User: The target is an Hsp20/alpha crystallin family protein from Haloglomus, possibly one domain of it.
Target sequence: MTDPRHELELYREDDHYLVLAHIDAAPEDIDVKWVDGHLHVAAEHHHEGRTRVTHRDMTFPRAVDDGAITADYNESDDVLEIRLPIVGDRPQSRTVEVGRSE
Starting nanobody: QVQLQESGGGLVQAGGSLRLSCAASGNIDSNYIMGWYRQAPGKEREFVASITWGGSTNYADSVKGRFTISRDNAKNTVYLQMNSLKPEDTAVYYCAVGGFIYTRRPSGYDYWGQGTQVTVSS

A model of the two together, with the target as the first chain:
């Protein structure tokens, strides 16, 4: 077996972004965090006495209402569904990506 | 600082129901997860259920369909409705809060309550 799957699909919906995380890890080994305008998705993979960590982070073109982000694990498809609502009227400030006004 | 206070535990017969509450003091940032864990004697603390500020819920397989987590964001309180209780649900139940959008690991939670005992008799 080569590297474990760690794929994030990003879709733009009318009022939110949808991220589908296809990760070769049990749901108890997946973590999702929002830090400074970045969505971080990490997983641990245990093999032969070692722990491999996979990690991806994303930023988004439109401001995200980070208080309303949801993450639901879909057991039928083994996918973590992350929904990031878009702030309707203005961009949120970003400390990392863009030095624009807030 | 966040402090957590569980309540609602007790003794109940198999097949019965209990509702646990966990009140958090202070303002908790909207990116936090609240969860319930349980620990039976001689066993490791195990994940039961979690809910995010946005309302996303996740459950351990052993409790799906029987337990329901909910929260009242205005009161900074999370609830665990436990139905169809079984003797194997006997444990100390702990409330926890962390800064993740999603996690099932205890290490992902920064603050823990003192626990409330649930005892299910046969």
């Amino acid at each position: 077996m080569t590297d474990p799957r760690h794929e994030l699909e990003l879709y733009r919906e009318d009022d939110h972004y949808l991220v589908l995380a296809h990760i070769d890890a049990a749901p108890e080994d997946i973590d999702v965090k929002w830090v400074d305008g970045h969505l971080h998705v990490a997983a641990e993979h245990h093999h032969e006495g070692r722990t491999r960590v996979t990690h991806r982070d994303m930023t988004f073109p439109r401001a995200v209402d980070d208080g309303a982000i949801t993450a639901d694990y879909n057991e039928s498809d083994d996918v973590l569904e992350i929904r990031l609502p878009i702030v309707g009227d203005r961009p949120q400030s970003r400390t990392v990506e863009v030095g624009r006004s807030e | 600082q966040v402090q957590l206070q569980e309540s609602g535990g007790g003794l109940v017969q198999a097949g019965g129901s209990l509702r646990l509450s966990c009140a958090a003091s202070g303002n908790i940032d909207s990116n936090y997860i609240m969860g319930w864990y349980r620990q039976a004697p001689g066993k490791e603390r195990e994940f039961v259920a979690s809910i995010t500020w946005g309302g996303s819920t996740n459950y351990a397989d052993s409790v799906k369909g029987r337990f329901t987590i909910s929260r009242d964001n205005a009161k900074n309180t999370v609830y665990l409705q436990m139905n169809s209780l079984k003797p194997e649900d006997t444990a100390v139940y702990y409330c926890a809060v962390g800064g993740f959008i999603y996690t099932r690991r205890p290490s992902g939670y920064d603050y823990w309550g003192q626990g409330t005992q649930v005892t299910v008799s046969s």
Everything said here about structure and binding is inferred by computation, not observed in an experiment. Residues are numbered sequentially along each chain. The first variant is N31R + S56G + N58F + R105Q. What do the old residues do, and how does it fare?

Model: In CDR1, the binder's Asn31 sits at the edge of the target's Asp66 and Gly67. In CDR2, Ser56 packs against Thr70 and hydrogen-bonds to Asp72 and the backbone of Ala71, while Asn58 hydrogen-bonds to the backbone of Ala71 and Tyr73. In CDR3, Arg105 forms salt bridges with Asp31 and Glu44. The calculation gives a large predicted loss, so the template stays as it is. The model settles on no clear placement, leaving no new contacts to read. Neutral Gln105 cannot keep the salt bridges, which may contribute, but four mutations share the result.

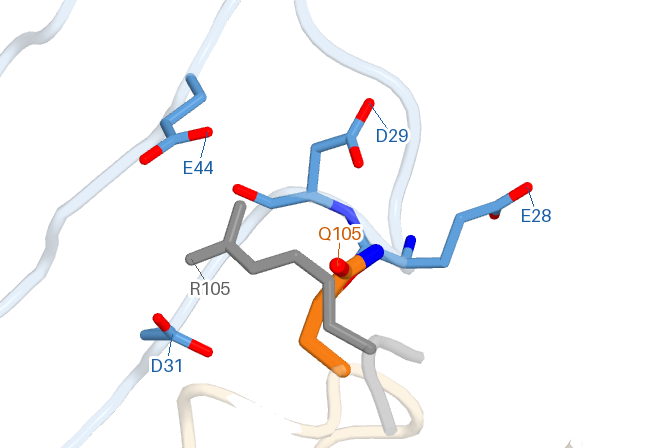
R105Q, with the old side chain in gray, the new one in orange and the target's Glu28, Asp29, Asp31 and Glu44 in blue. The close-ups each come from a single predicted structure, whose polar contacts are dashed; the text goes by what most predictions agree on, which may be fewer bonds.

User: Now S30A + N58P + G99P + Y102S, on the same template.

Model: Ser30 in CDR1 only grazes the target's Gly67, and Gly99 in CDR3 only grazes Lys33. Asn58 has the hydrogen bonds already described. Tyr102 does far more: it packs against Pro27, Ile30, Val32, Ala71 and Leu80, hydrogen-bonds to the backbone of Pro27, and pairs backbone to backbone with Val32. Predicted affinity is much lower, and the template is kept. Again the binder has no reliable predicted position. Ser102 is probably too small to replace the tyrosine's broad contact, though the two prolines could also matter.

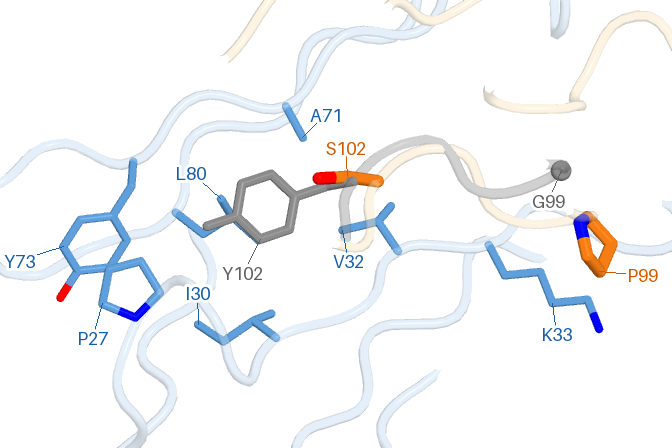
Y102S and G99P, shown with the target's Pro27, Ile30, Val32, Lys33, Ala71, Tyr73 and Leu80.

User: What about S30R + G99N + I101L + Y102L?

Model: The residue not yet described is Ile101 in CDR3, which packs against the target's Val32, Lys33, Trp34 and Ile69 and shares backbone hydrogen bonding with Val32. This variant is predicted to bind about as well as the template, which is therefore retained. Arg30 gains salt bridges with Asp65 and Asp66, and Asn99 packs on Lys33. Leu101 keeps most of its predecessor's contacts, but Leu102 packs only on Val32, and Asn58 loses its bond to Ala71. The new charge pairing at position 30 may offset what is lost at 102.

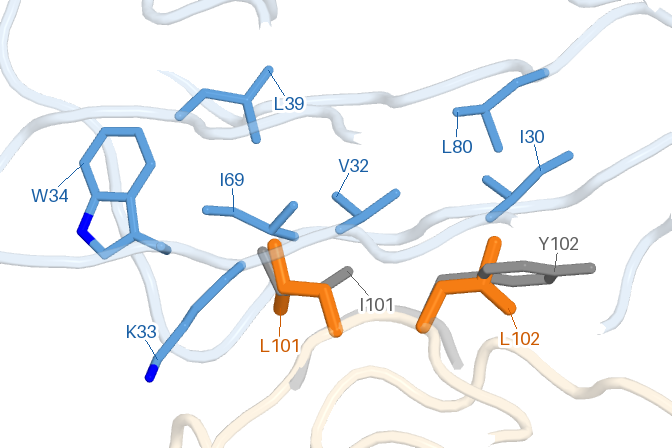
I101L and Y102L, shown with the target's Ile30, Val32, Lys33, Trp34, Leu39, Ile69 and Leu80.

User: Take position 101 by itself: I101F. A bigger hydrophobic residue, against Val32, Lys33, Trp34 and Ile69.

Model: Those are the contacts at stake, along with the backbone pairing to Val32. The mutation is strongly disfavored by the calculation, and the template does not change. No dependable pose emerges for Phe101. Because this is a single mutation, the predicted loss belongs to it; the likely reason is that the larger aromatic ring does not fit where isoleucine did.

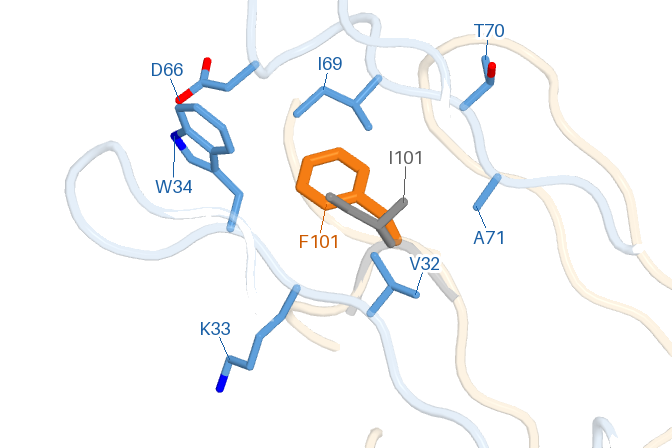
I101F, shown with the target's Val32, Lys33, Trp34, Asp66, Ile69, Thr70 and Ala71.

User: And S56A, which removes just a hydroxyl?

Model: Ser56 packs on the target's Thr70 and hydrogen-bonds to Asp72 and the backbone of Ala71. The alanine variant is predicted to bind more weakly, a plain loss but not a collapse, and the template stands. Ala56 still packs on Thr70, but both hydrogen bonds are gone, since its side chain cannot form them. Arg104 picks up a salt bridge with Glu28, which apparently does not make up the difference.

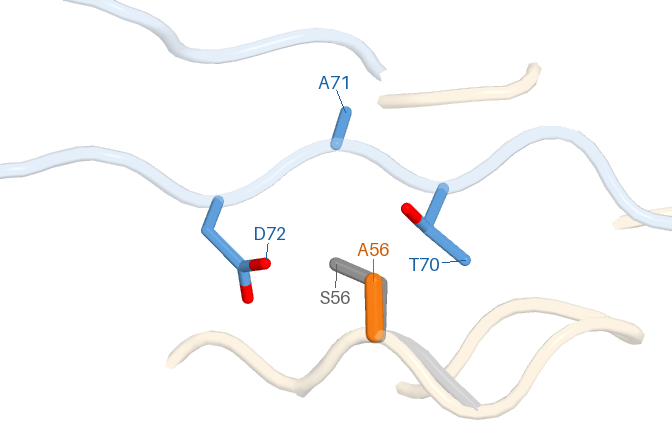
S56A, shown with the target's Thr70, Ala71 and Asp72.

User: Back to 101, now with a charge: I101D.

Model: The same isoleucine contacts are in play: Val32, Lys33, Trp34 and Ile69 on the target. The result is a large predicted loss, and the template carries on unchanged. The modelled complex is not well defined. Lys33 might seem a partner for Asp101, but a charged side chain probably suits the surrounding hydrophobic contacts poorly.

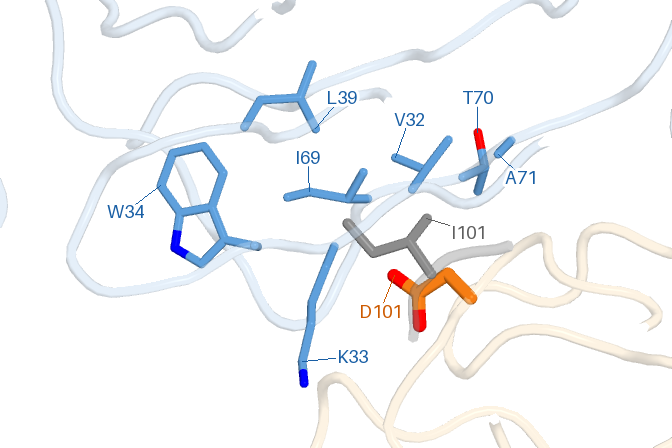
I101D laid onto the template's pose, with the target's Val32, Lys33, Trp34, Leu39, Ile69, Thr70 and Ala71.

User: S30E puts a negative charge in CDR1. What does that do?

Model: Ser30 offers little to begin with, only a marginal approach to the target's Gly67. Predicted affinity is essentially unchanged, so the mutation is not adopted. Glu30 makes no lasting contact with the target. That fits its charge, which has nothing to attract it to the nearby Asp65 and Asp66.

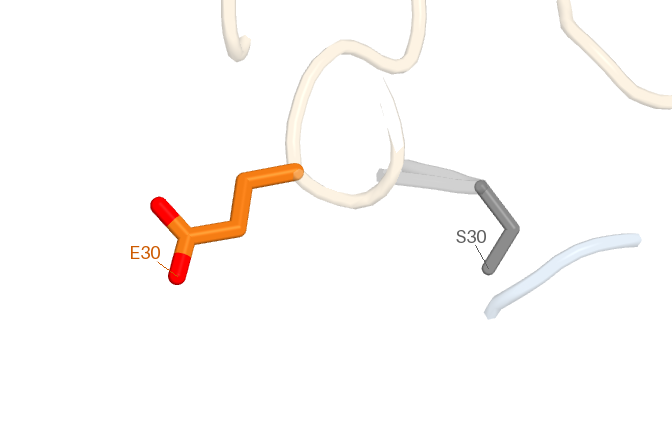
S30E, with the old binder laid onto the new pose and no target residue close enough to be drawn.

User: Try G54W + N58L + F100Y + I101G.

Model: Gly54 in CDR2 lies at the fringe of the target's Gly67, Ala68, Ile69 and Thr70. Phe100 in CDR3 packs on Asp31 and Lys33; Asn58 and Ile101 have the roles given earlier. The calculation places this variant far below the template, which stays in use. It offers no trustworthy pose. Gly101 has no side chain to pack against Val32 and Ile69, a plausible contributor, but the other three mutations cannot be cleared.

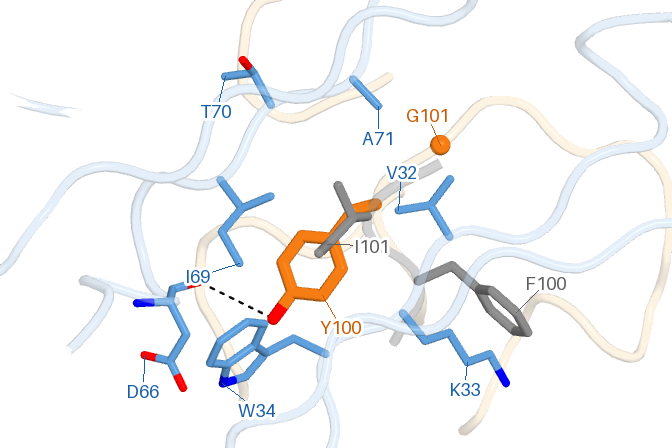
F100Y and I101G, shown with the target's Val32, Lys33, Trp34, Asp66, Ile69, Thr70 and Ala71.

User: Next, S56P + T103F + R104E + R105L.

Model: Besides Ser56 and Arg105, this touches two more CDR3 residues: Thr103, which hydrogen-bonds to the target's Asp31, and Arg104, which packs on Pro27 and Glu28. The group is predicted to bind much more weakly, and the template remains. Its placement on the target is unresolved. Glu104 would bring a negative charge toward Glu28, which may hurt, though no single mutation can be blamed.

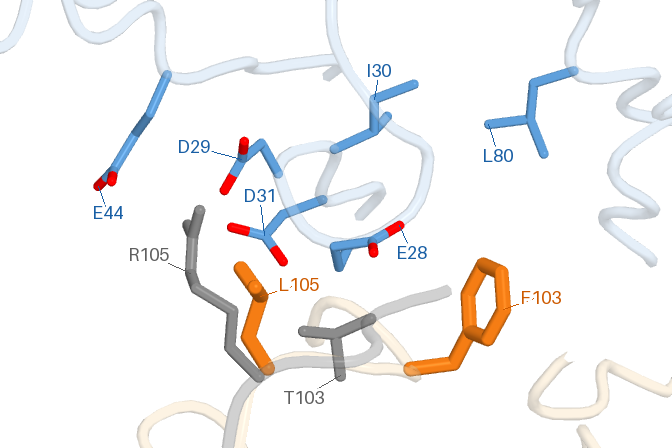
R105L and T103F laid onto the template's pose, with the target's Glu28, Asp29, Ile30, Asp31, Glu44 and Leu80.

User: S30L + F100K + I101L + Y102V?

Model: Ser30 barely reaches the target, whereas Phe100, Ile101 and Tyr102 form a run of packing contacts along Asp31, Val32 and Lys33, with Tyr102 also reaching Ile30, Ala71 and Leu80. The outcome is a steep predicted drop, so nothing is carried forward. The prediction does not fix the binder in place. Leu101 also occurs in the variant that held level, which makes it a weaker suspect. Val102 lacks both the ring and the hydroxyl of tyrosine, a possible cause among several.

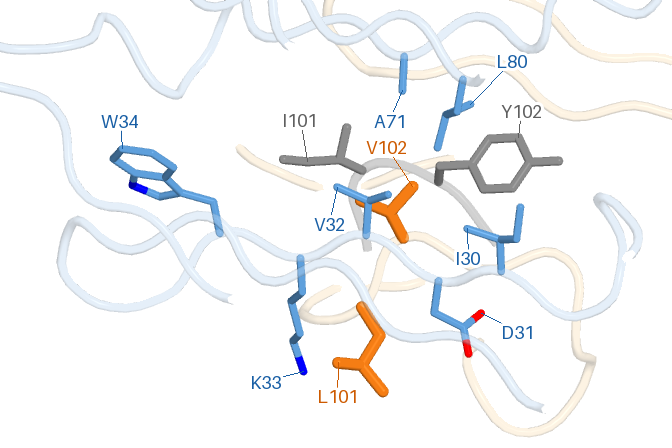
Y102V and I101L laid onto the template's pose, with the target's Ile30, Asp31, Val32, Lys33, Trp34, Ala71 and Leu80.

User: Can Y102I be judged alone?

Model: Yes. It replaces the tyrosine that packs on Pro27, Ile30, Val32, Ala71 and Leu80 and hydrogen-bonds to the backbone of Pro27. Predicted affinity falls sharply, and the template is kept. Once more, no firm pose results. The loss here is due to this mutation alone: isoleucine is hydrophobic, but it probably cannot replace the tyrosine's larger aromatic surface and its hydrogen bond.

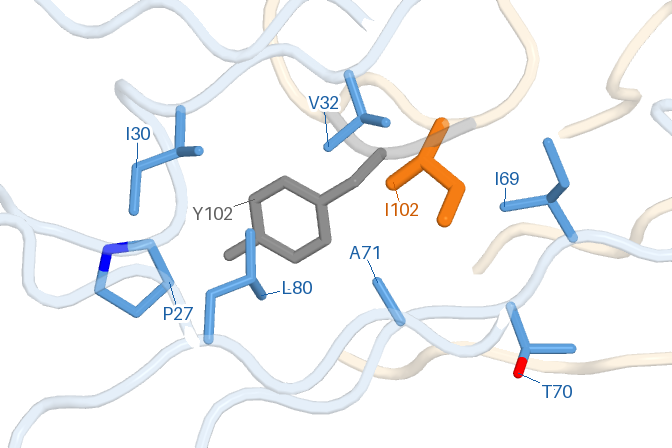
Y102I, shown with the target's Pro27, Ile30, Val32, Ile69, Thr70, Ala71 and Leu80.

User: Then T57S + I101F + Y102F + T103I, which keeps an aromatic ring at 102.

Model: Thr57 in CDR2 only skims the target's Asp72. The other three are the packing residues Ile101 and Tyr102, plus Thr103 with its hydrogen bond to Asp31. The set is heavily disfavored by the calculation, leaving the template in place, and the model shows no settled interface. Phe101 is already costly alone, so it likely contributes; what Phe102 does cannot be separated out.

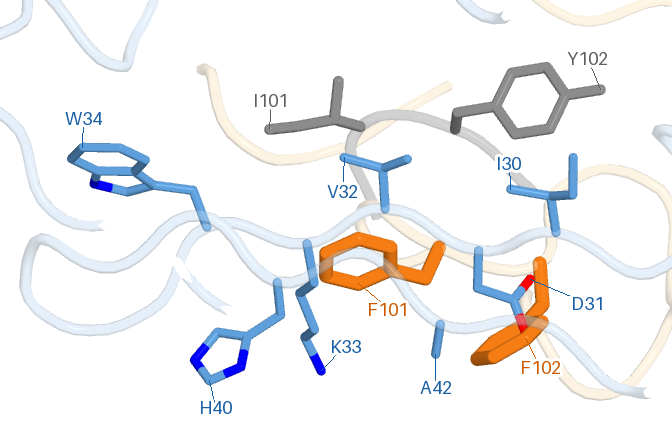
Y102F and I101F laid onto the template's pose, with the target's Ile30, Asp31, Val32, Lys33, Trp34, His40 and Ala42.

User: Y102F appears again in S30Y + S56E + Y102F + R104L, this time with Ile101 intact.

Model: The old residues are Ser30, with its slight contact; Ser56, bonded to Asp72 and the backbone of Ala71; Tyr102, with its wide packing; and Arg104, against Pro27 and Glu28. There is a large predicted loss, and the template persists. No well-supported pose is available. Glu56 would set a negative charge near the target's Asp72, a likely problem, but Phe102 is still not isolated.

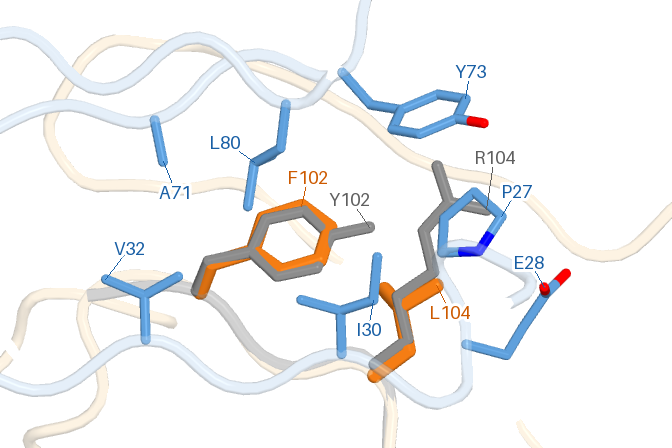
Y102F and R104L, shown with the target's Pro27, Glu28, Ile30, Val32, Ala71, Tyr73 and Leu80.

User: What does T57R do on its own?

Model: Thr57 lies at the margin of the interface, just near the target's Asp72. The mutation is favored by the calculation, with a clear predicted gain, so Arg57 becomes part of the template. Yet the contacts hardly change: Arg57 is also only marginally near Asp72, with no salt bridge shown. Its positive charge may suit the acidic surroundings, but the listed contacts do not explain the gain.

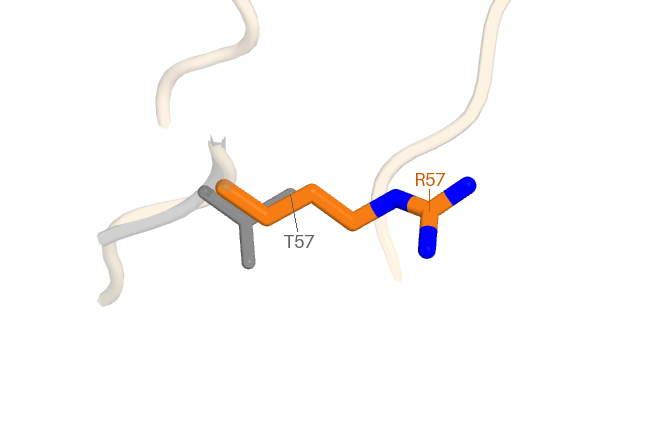
T57R, with no target residue close enough to be drawn.

User: With Arg57 in the template, consider S30R + T52L + G99R + I101V.

Model: In this template Ser30 has no steady contact, Thr52 in CDR2 brushes the target's Ile69, and Gly99 grazes Lys33. Ile101 keeps its packing and its backbone pairing with Val32. The variant is predicted to bind more tightly, and all four mutations join Arg57 in the new template. Arg30 forms a salt bridge with Asp65 and packs on Gly67; Leu52 packs on Thr70. Val101 keeps the backbone pairing and its contacts with Val32, Lys33 and Ile69, giving up Trp34. Arg99 remains marginal. Elsewhere, Arg105 adds a salt bridge with Asp29, while Trp53 loses its packing on Gly67. The opposite charges at 30 and 65 probably help, but the gain belongs to the group.

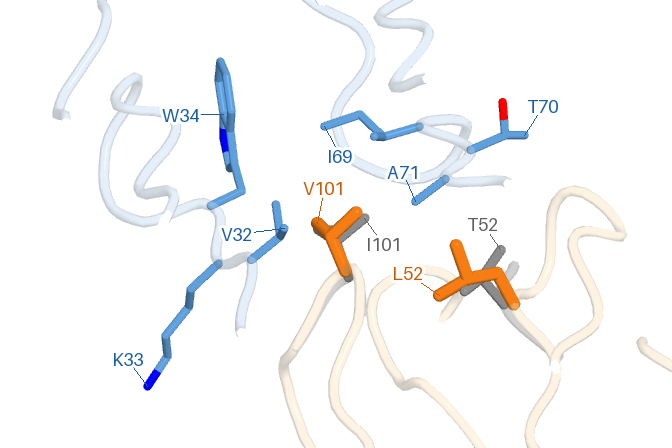
I101V and T52L, shown with the target's Val32, Lys33, Trp34, Ile69, Thr70 and Ala71.

User: On that template, R57G + R99I + Y102N + R105N?

Model: Arg57 and Arg99 both sit at the margins, near the target's Asp72 and Lys33. Tyr102 packs on Ile30, Val32, Ala71 and Leu80, and Arg105 forms salt bridges with Asp29, Asp31 and Glu44. Predicted binding is far weaker, so the template keeps all its residues. No convincing pose is found. Asn105 has no charge with which to hold those three acids, a probable factor, though Asn102 and the others changed too.

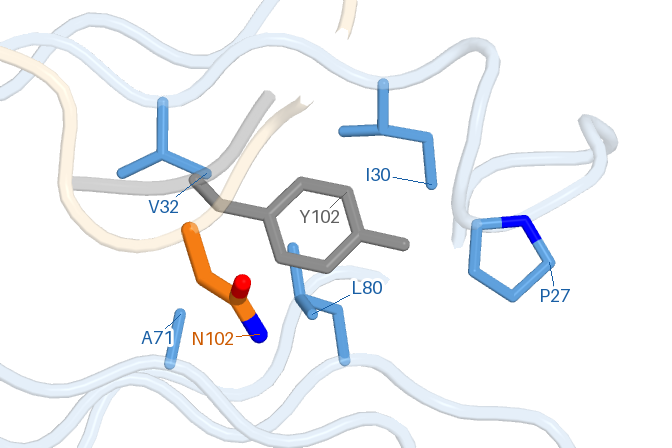
Y102N, shown with the target's Pro27, Ile30, Val32, Ala71 and Leu80.

User: Which design is best overall?

Model: The template just used, which is the start plus S30R + T52L + T57R + G99R + I101V. It is predicted to bind far more tightly than the starting nanobody, and its modelled interface is confident.
Final sequence: QVQLQESGGGLVQAGGSLRLSCAASGNIDRNYIMGWYRQAPGKEREFVASILWGGSRNYADSVKGRFTISRDNAKNTVYLQMNSLKPEDTAVYYCAVGRFVYTRRPSGYDYWGQGTQVTVSS

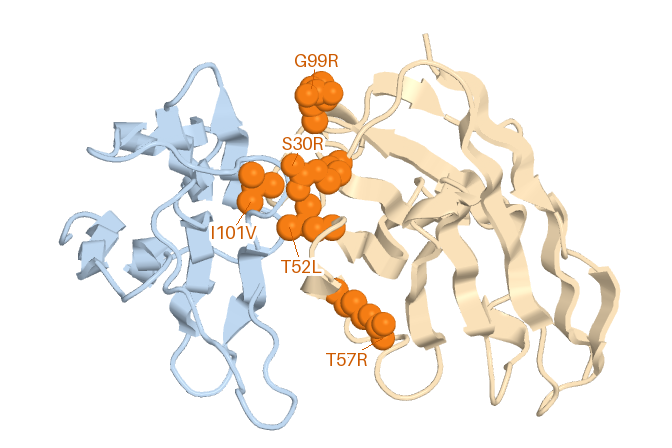
The whole final complex, with the target in pale blue, the binder in pale orange and the side chains that differ from the start as orange spheres.

User: So what does this target want from a binder?

Model: The predictions favor a CDR3 that combines hydrophobic packing with positive charge. Position 101 wants a mid-sized aliphatic residue against Val32 and Ile69: Val sits in the best design and Leu in a level one, while Phe and Asp are each costly alone. Position 102 favors Tyr. Ile alone is a large predicted loss, and Ser, Val, Phe and Asn appear only in losing groups, though Leu held level alongside Arg30.

Arg105 faces Asp29, Asp31 and Glu44, and each neutral replacement came in a losing group, so keeping the positive charge looks prudent but is not proven in isolation. The same caution covers Phe100, Thr103 and Arg104.

In CDR2, position 56 favors a small side chain that can hydrogen-bond, since Ala alone costs affinity in the calculation. Leu52 adds packing on Thr70 in the best design, and Arg57 helps alone for reasons the contacts leave open. In CDR1, Arg30 suits the acidic loop at Asp65, whereas Glu30 gains nothing.

What the predictions advise against is bulk or charge at 101, loss of the tyrosine at 102, and, more tentatively, negative charge facing the target's acidic residues.